# Redesigning a nanobody against ImmR

The target is ImmR, a helix-turn-helix transcriptional regulator from Bacteroidota, possibly just one domain of it: METQALKELGRIIREKREEKGLTQIEVADKAELDRNYIGMVERGERNPSYLSLIKIAKGLNITVDQLIKP

The starting design is a 123-residue nanobody that finds no well-defined position on the target: QVQLQESGGGLVQPGGSLRLSCAASGDDVRLDVMGWYRQAPGHQRELVAVKESGGPPEYTESVKGRFTISRDNARKMVYLQMNSLKPEDTAVYYCNAVHFYIEGGRLYLYSYWGQGTQVTVSS

Here is the predicted structure of the unmutated complex.
């Protein structure tokens, strides 16, 4: 169940990144996160902290609210 | 619905201190993250501090060592102790609370905002 939620979060992040035409490395650099971290999150292999979500959203030039809609 | 009400803003001299408080009321839901953001005229709203219910606090670089966020989970309160205030700290400070949960394999996230409290640092 939690694994499914992490996969859904990863899908959402990937979808937004691809809409912006950014690579995983470009988002990681803008977010000041490890270069492989975006890929791991997108595949559901990491459970990002809320601060990490803020950084990822900033790297995508959106807010967390825009990233994860109810 | 969750309502947030900030208090404790005001006018202080450089080097002074203020303590902001934020009370959450309404639906009895777990507030997984609480935090403070600020917005100065002509600027975007920026993160100041955030605290997950069970983890260490996190701060934006410009306030580290000067600001301290704390929570009282039982009273659904979050506080921001602001020391060594500088003119660049002048802004409207907003309280934020986040509730998230997993249901049916989906992640749900709800974010709530207060109306803001003005902090002005001027000689």
């Amino acid at each position: 169940m939690e694994t499914q939620a992490l996969k859904e979060l990863g899908r959402i992040i990937r979808e937004k990144r691809e809409e912006k035409g950014l690579t995983q490395i470009e988002v990681a650099d803008k977010a000041e996160l490890d270069r492989n971290y975006i890929g791991m999150v997108e595949r559901g292999e990491r459970n990002p902290s809320y601060l990490s979500l803020i950084k990822i959203a900033k790297g995508l030039n959106i807010t967390v609210d825009q990233l994860i809609k109810p | 619905q969750v309502q947030l009400q900030e208090s404790g803003g005001g006018l202080v001299q450089p080097g002074g201190s203020l303590r902001l408080s934020c009370a959450a009321s309404g639906d009895d839901v777990r507030l997984d993250v609480m935090g403070w953001y600020r917005q100065a005229p002509g600027h975007q709203r920026e993160l100041v501090a955030v605290k997950e219910s069970g983890g260490p606090p996190e701060y934006t670089e410009s306030v580290k060592g000067r600001f301290t966020i704390s929570r009282d989970n039982a009273r659904k309160m979050v506080y921001l102790q602001m020391n060594s205030l500088k003119p660049e700290d002048t802004a409207v400070y907003y309280c934020n609370a986040v509730h998230f949960y997993i249901e049916g394999g989906r992640l749900y996230l709800y974010s709530y905002w207060g109306q803001g409290t003005q902090v002005t640092v001027s000689s």

Every structure and binding outcome here comes from prediction, with nothing measured. Residues are numbered sequentially along each chain, not by an antibody scheme, and CDR1 to CDR3 are the nanobody's variable loops.

1. Compared with the starting design, p.Gly105Lys is predicted to enhance affinity. The binder now settles into a definite pose, with its new CDR3 lysine grazing target Gln4 and Glu8. Attraction to the glutamate may help, though such light contact hardly explains the gain. This variant becomes the current lead.

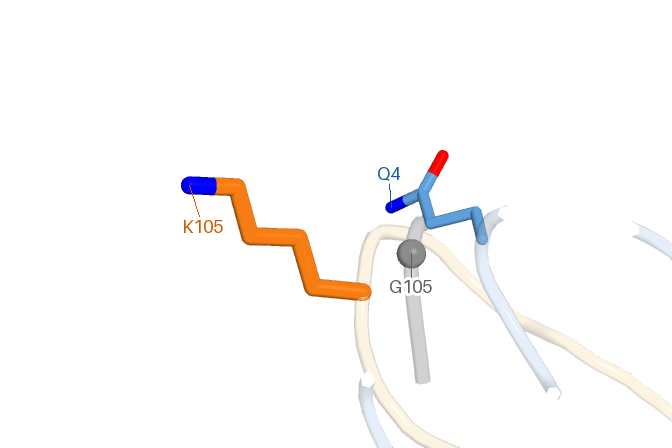
Overlay of p.Gly105Lys near target Gln4, with the old residue gray, the new one orange and target residues blue. Dashes in these pictures mark polar contacts in a single prediction; some don't hold up in repeat predictions, and the text doesn't count them.

2. Swapped into the current lead, p.Glu52Tyr + p.Glu58Leu severely impairs predicted binding. In the lead's CDR2, Glu52 rests against target Ser49 and Tyr50 and hydrogen-bonds to the Tyr50 backbone, while Glu58 meets target Leu51. Replacing both carboxylates with more hydrophobic groups leaves no reliable pose, and either change could be responsible.

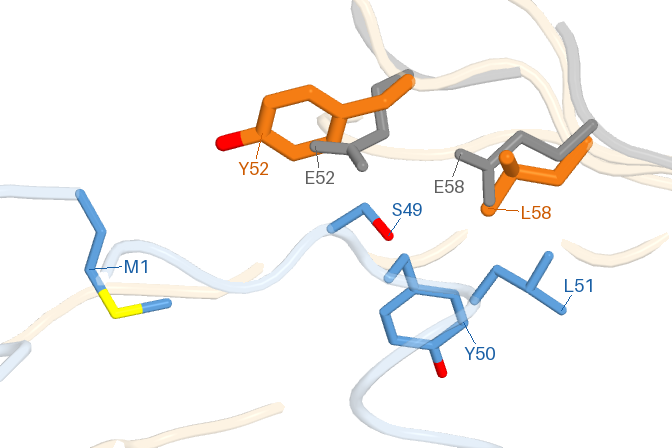
Overlay of p.Glu52Tyr + p.Glu58Leu near target Ser49, Tyr50 and Leu51.

3. For modelled binding, p.His99Ser + p.Ile102Thr is beneficial. In CDR3, position 99 makes no lasting contact before or after, and the smaller, polar Thr102 keeps target Ala5 while letting go of Glu2. Binder Phe100 also gains target Leu53, suggesting the loop settles differently. Both substitutions carry forward, with the credit shared.

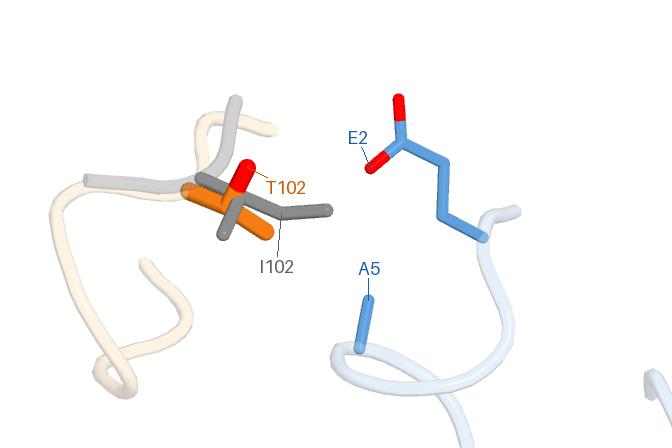
The p.Ile102Thr site beside target Glu2 and Ala5.

4. The pair p.Glu58Gln + p.Leu107Ile is expected to strongly disfavor complex formation. The lead's Glu58 touches target Leu51, and its Leu107 in CDR3 nestles against target Leu9 and Ile68. Removing a charge and moving a branch point look like mild changes, yet the variant no longer docks convincingly.

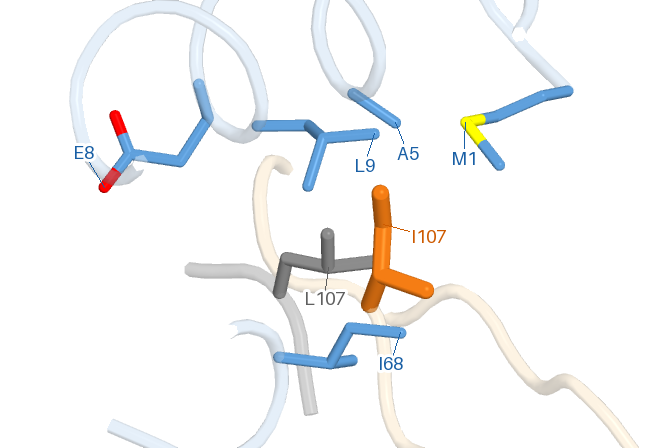
The p.Leu107Ile site among target Ala5, Leu9 and Ile68.

5. What p.Lys105Arg + p.Tyr110Leu does to predicted binding is weaken it sharply. Arginine brushes target Gln4 and Glu8 just as lysine does, but Leu110 gives up the tyrosine's contact with target Pro70. Aromatic rings pack well against proline, so that loss is a plausible cause. A new contact between binder Phe100 and target Ile68 does not compensate.

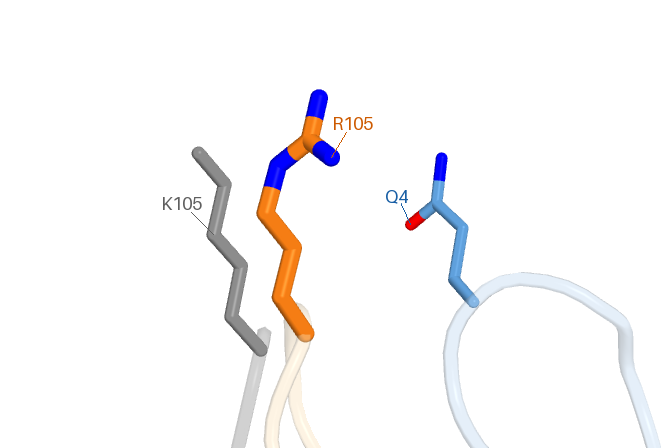
The p.Lys105Arg site near target Gln4.

6. Next comes p.Glu52Arg + p.Lys105Gly, a large computed regression from the current lead. Arginine reverses the charge of the side chain that bonds to the target's Tyr50 backbone, and it cannot accept hydrogen bonds as glutamate does. Glycine removes the side chain near target Gln4 and Glu8. No clear pose remains, and the two effects cannot be separated.

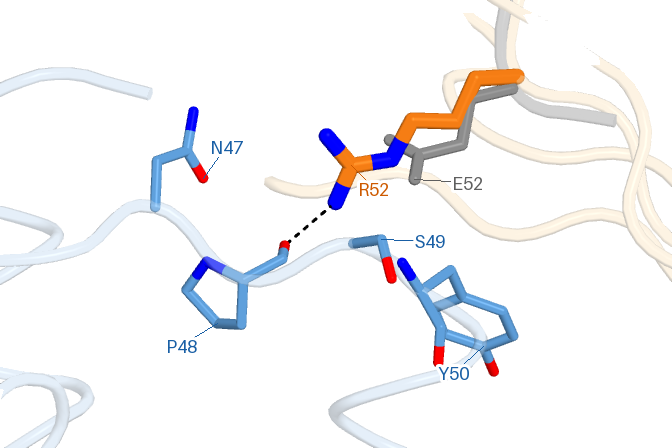
The p.Glu52Arg site beside target Asn47, Pro48, Ser49 and Tyr50.

7. Compared with the current lead, p.Val98Asp + p.Lys105Gly is predicted to reduce affinity greatly. Val98, at the base of CDR3, lies against target Tyr50, and a carboxylate may be a poor partner for that ring. The binder also gives up Lys105, however, so the uncertain docking cannot be pinned on aspartate.

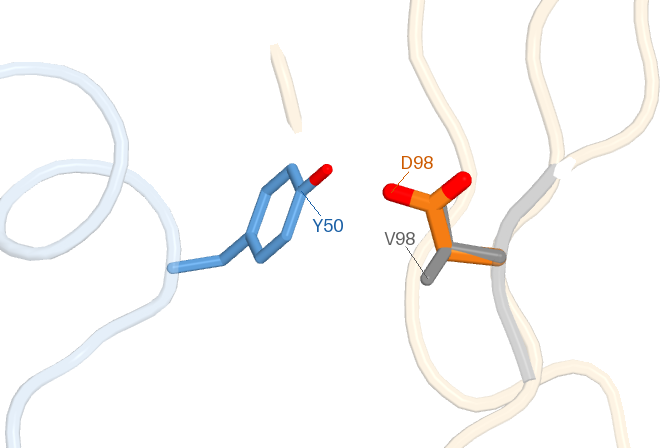
Overlay of p.Val98Asp near target Tyr50.

8. Introduced into the current lead, p.Val98Asn + p.Ser111Lys badly impairs modelled binding. Asparagine puts a polar amide where valine meets target Tyr50, and lysine replaces a small CDR3 serine that skims target Asp65. Opposite charges might seem promising there, but no dependable pose emerges.

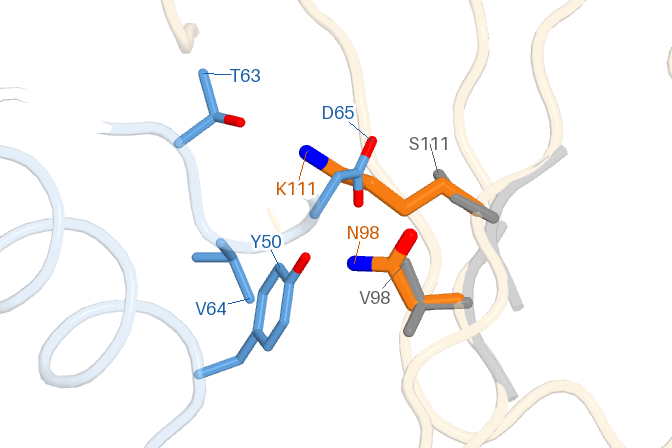
Overlay of p.Val98Asn + p.Ser111Lys near target Tyr50 and Asp65.

9. For predicted binding, p.Val98Ile alone is highly detrimental. The side chain facing target Tyr50 stays hydrophobic and grows by just one carbon, yet the binder loses its defined position. Isoleucine's branched shape may fit this arrangement poorly, although the contacts do not establish why.

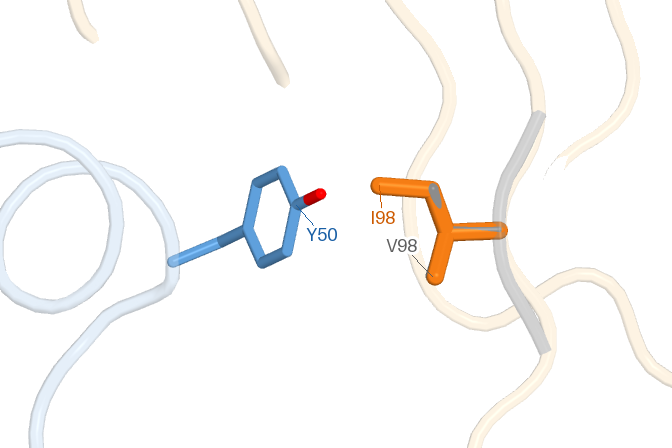
Overlay of p.Val98Ile near target Tyr50.

10. The pair p.Val98Gln + p.Tyr108Phe is expected to disfavor complex formation heavily. Glutamine brings a longer, polar side chain to the contact with target Tyr50. Phenylalanine keeps the CDR3 ring that meets target Pro70 in the lead, dropping only its hydroxyl. Glutamine seems the likelier reason the pose dissolves, but neither change is tested alone.

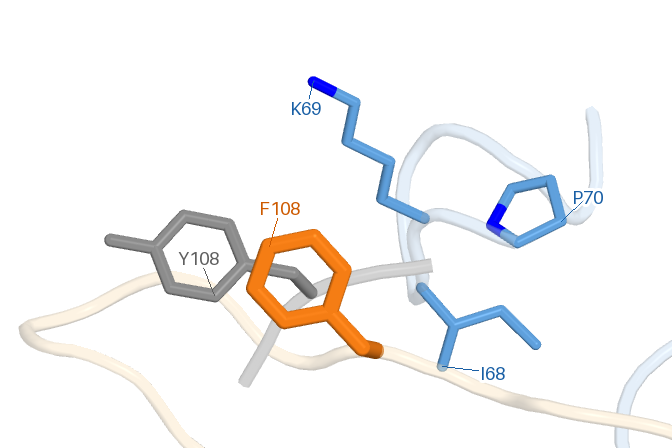
The p.Tyr108Phe site beside target Ile68, Lys69 and Pro70.

11. The effect of p.Phe100Ala + p.Gly104Ser on computed binding is to weaken it greatly. The lead's Phe100 spans target Met1, Tyr50 and Leu53, while its Gly104 has no consistent partner. Alanine cannot cover that hydrophobic patch, which may explain why the variant finds no settled position.

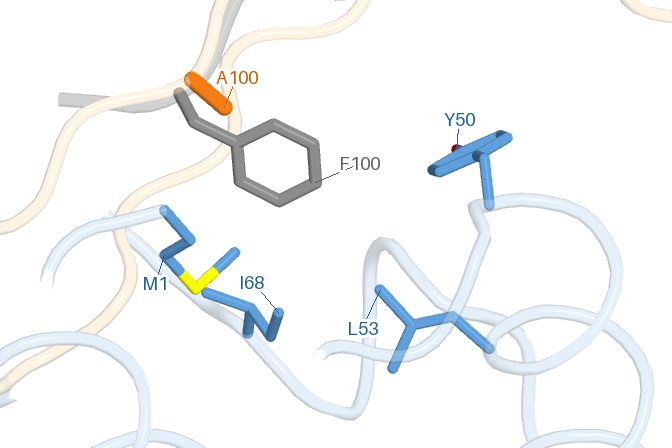
Overlay of p.Phe100Ala among target Met1, Tyr50, Leu53 and Ile68.

12. With p.Gly104Asp + p.Leu107Ile, the prediction is a steep regression from the current lead. Asp104 finds no regular partner, while Ile107 keeps target Leu9 and Ile68 and adds Ala5. Binder Lys105 closes in on target Gln4, but Phe100 loses target Leu53. Added contacts evidently need not mean a better fit, and the cause remains unclear.

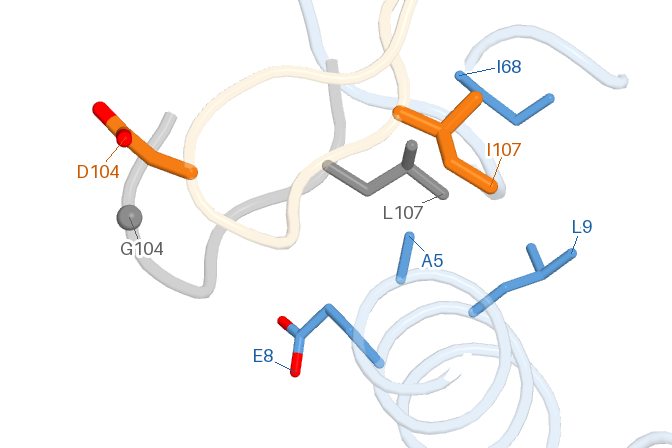
The p.Gly104Asp + p.Leu107Ile sites with target Ala5, Glu8, Leu9 and Ile68.

13. Relative to the current lead, p.Leu109Val is predicted to reduce affinity sharply. This CDR3 leucine leans on target Ile68, and with valine the docking becomes uncertain. Both side chains are hydrophobic, so leucine's reach and shape probably matter too.

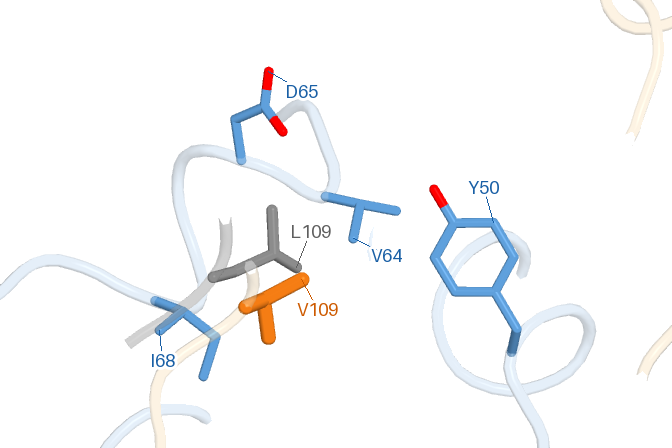
The p.Leu109Val site near target Tyr50, Val64, Asp65 and Ile68.

14. Swapped into the current lead, p.Lys105Thr does not appreciably alter predicted binding. Threonine makes the same glancing contact with target Gln4 and Glu8, suggesting that a positive charge is not essential here. The lead keeps its lysine.

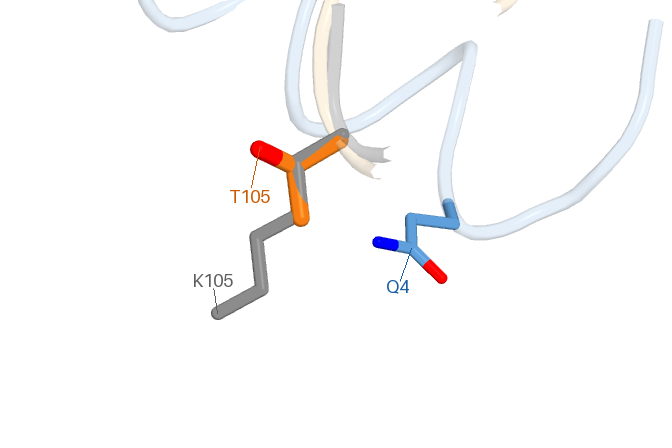
The p.Lys105Thr site near target Gln4.

15. For modelled binding, p.Val98Tyr + p.Lys105Gly is strongly beneficial. Where valine meets target Tyr50, Tyr98 instead lies against Ile54, Val64 and Asp65 and hydrogen-bonds to Asp65. A ring tipped with a hydroxyl seems well suited to this partly hydrophobic, partly acidic patch. The restored Gly105 trades its predecessor's light contacts for a backbone-to-backbone hydrogen bond with target Glu2. The whole pose shifts: binder Asp32 reaches target Tyr50, Val33 moves from target Tyr50 to Ile54, and framework Tyr37 meets target Thr63. In exchange, binder Leu47 leaves target Ile54, and Glu52 loses its bond to the target backbone. Tyrosine is the more obvious contributor, but it is never tested alone, and both substitutions enter the current lead.

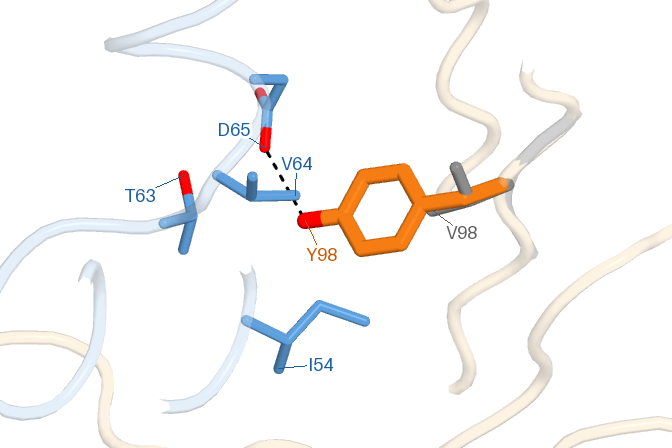
Overlay of p.Val98Tyr among target Ile54, Thr63, Val64 and Asp65.

16. The substitution p.Ser111His is expected to strongly disfavor complex formation. In the shifted pose, binder Ser111 sits directly against target Asp65. Histidine leaves no trustworthy pose, perhaps because its ring crowds a spot suited to a small side chain.

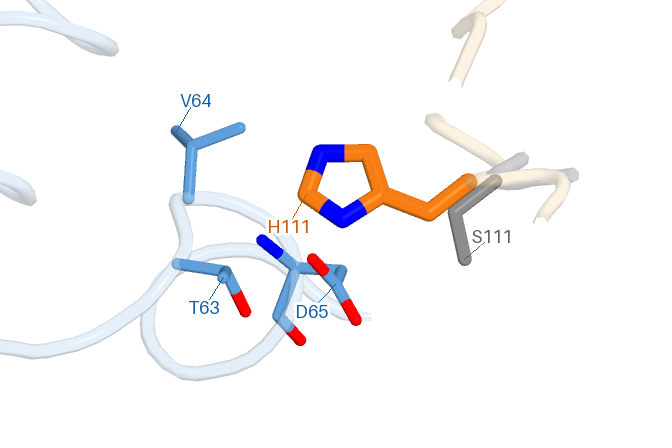
Overlay of p.Ser111His near target Thr63, Val64 and Asp65.

17. What p.Val33Ala + p.Phe100Ser does to predicted binding is weaken it severely. In CDR1, Val33 covers target Leu51 and Ile54, whereas alanine touches Tyr50 instead. Ser100 loses the phenylalanine's hold on that same target tyrosine. The binder slides, with its Leu47 returning from target Lys58 to Ile54 and its Glu52 bonding to the backbone of target Tyr50 and Leu51. Binder Asp32 and Tyr37 lose target Tyr50 and Thr63, respectively. One or both of the larger hydrophobic side chains probably anchors the lead's pose.

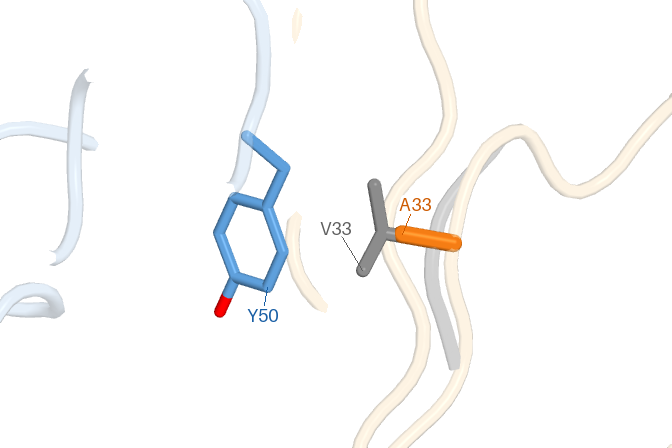
Overlay of p.Val33Ala near target Tyr50.

18. Next is p.Leu109Arg + p.Ser111Glu, a major computed regression from the current lead. Arginine puts a charge where leucine fits against target Val64, Asp65 and Ile68, and glutamate brings a like charge toward Asp65. Either mismatch could explain why no definite pose survives.

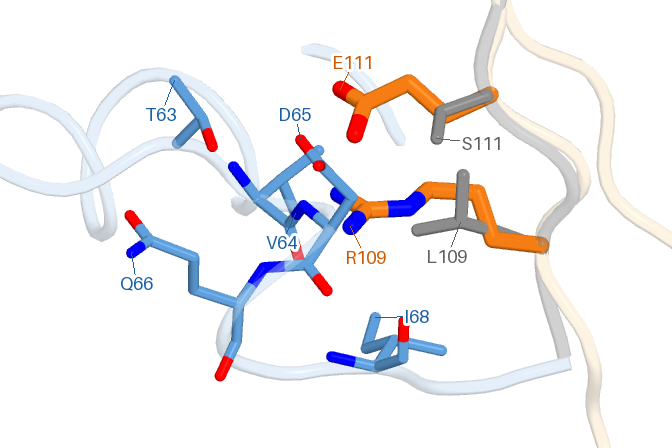
Overlay of p.Leu109Arg + p.Ser111Glu near target Val64, Asp65 and Ile68.

19. Compared with the current lead, p.Arg106Lys is predicted to roughly preserve affinity. The CDR3 arginine forms a salt bridge with target Glu8, while lysine rests against target Ala5 instead. That bridge therefore appears replaceable, though the lead retains arginine.

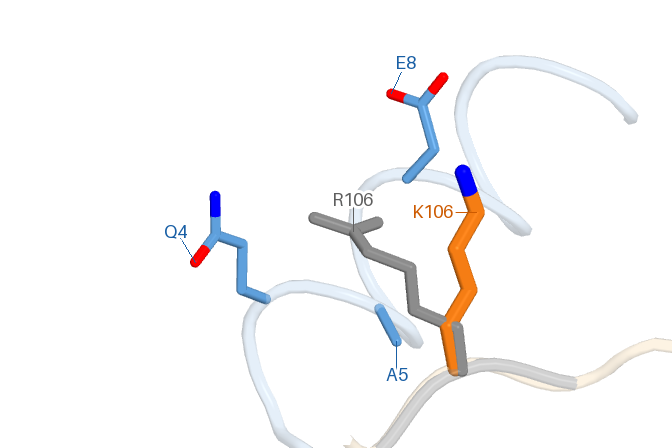
The p.Arg106Lys site beside target Gln4, Ala5 and Glu8.

The best design overall is variant 15, predicted to bind far better than the start. With position 105 back to glycine, its net change is p.Val98Tyr + p.His99Ser + p.Ile102Thr.

Its sequence is: QVQLQESGGGLVQPGGSLRLSCAASGDDVRLDVMGWYRQAPGHQRELVAVKESGGPPEYTESVKGRFTISRDNARKMVYLQMNSLKPEDTAVYYCNAYSFYTEGGRLYLYSYWGQGTQVTVSS

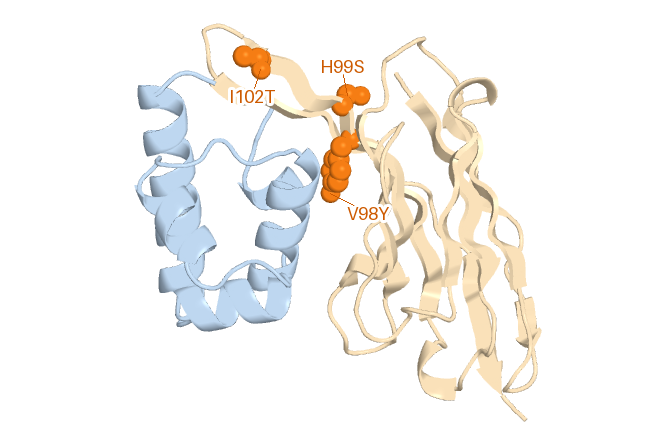
The final complex, with the target pale blue, the binder pale orange and side chains that differ from the start as orange spheres.

For this target, the predictions favor a CDR3 that spreads aromatic and aliphatic side chains over a largely hydrophobic surface. Binder Tyr98 covers target Ile54 and Val64 while bonding to Asp65, and Phe100 meets target Tyr50. Leucines at binder positions 107 and 109 share target Ile68, tyrosines at 108 and 110 share target Pro70, and a small serine at 111 fits beside target Asp65.

Outside that loop, the favored pose sets binder Val33 and Val50 against target Leu51 and Ile54, with framework Tyr37 and Trp113 on target Thr63. Salt bridges link binder Glu58 to target Lys55 and binder Lys64 to target Glu32.

Binder positions 105 and 106 allow some variation. Elsewhere, the predictions argue against shortening Leu109, enlarging Ser111 or assuming that any hydrophobic residue will serve at 98. Less directly, because the evidence comes from paired substitutions, they also discourage removing the rings at 100 and 110, replacing the CDR2 glutamates, using isoleucine at 107, or placing an acid or amide at 98.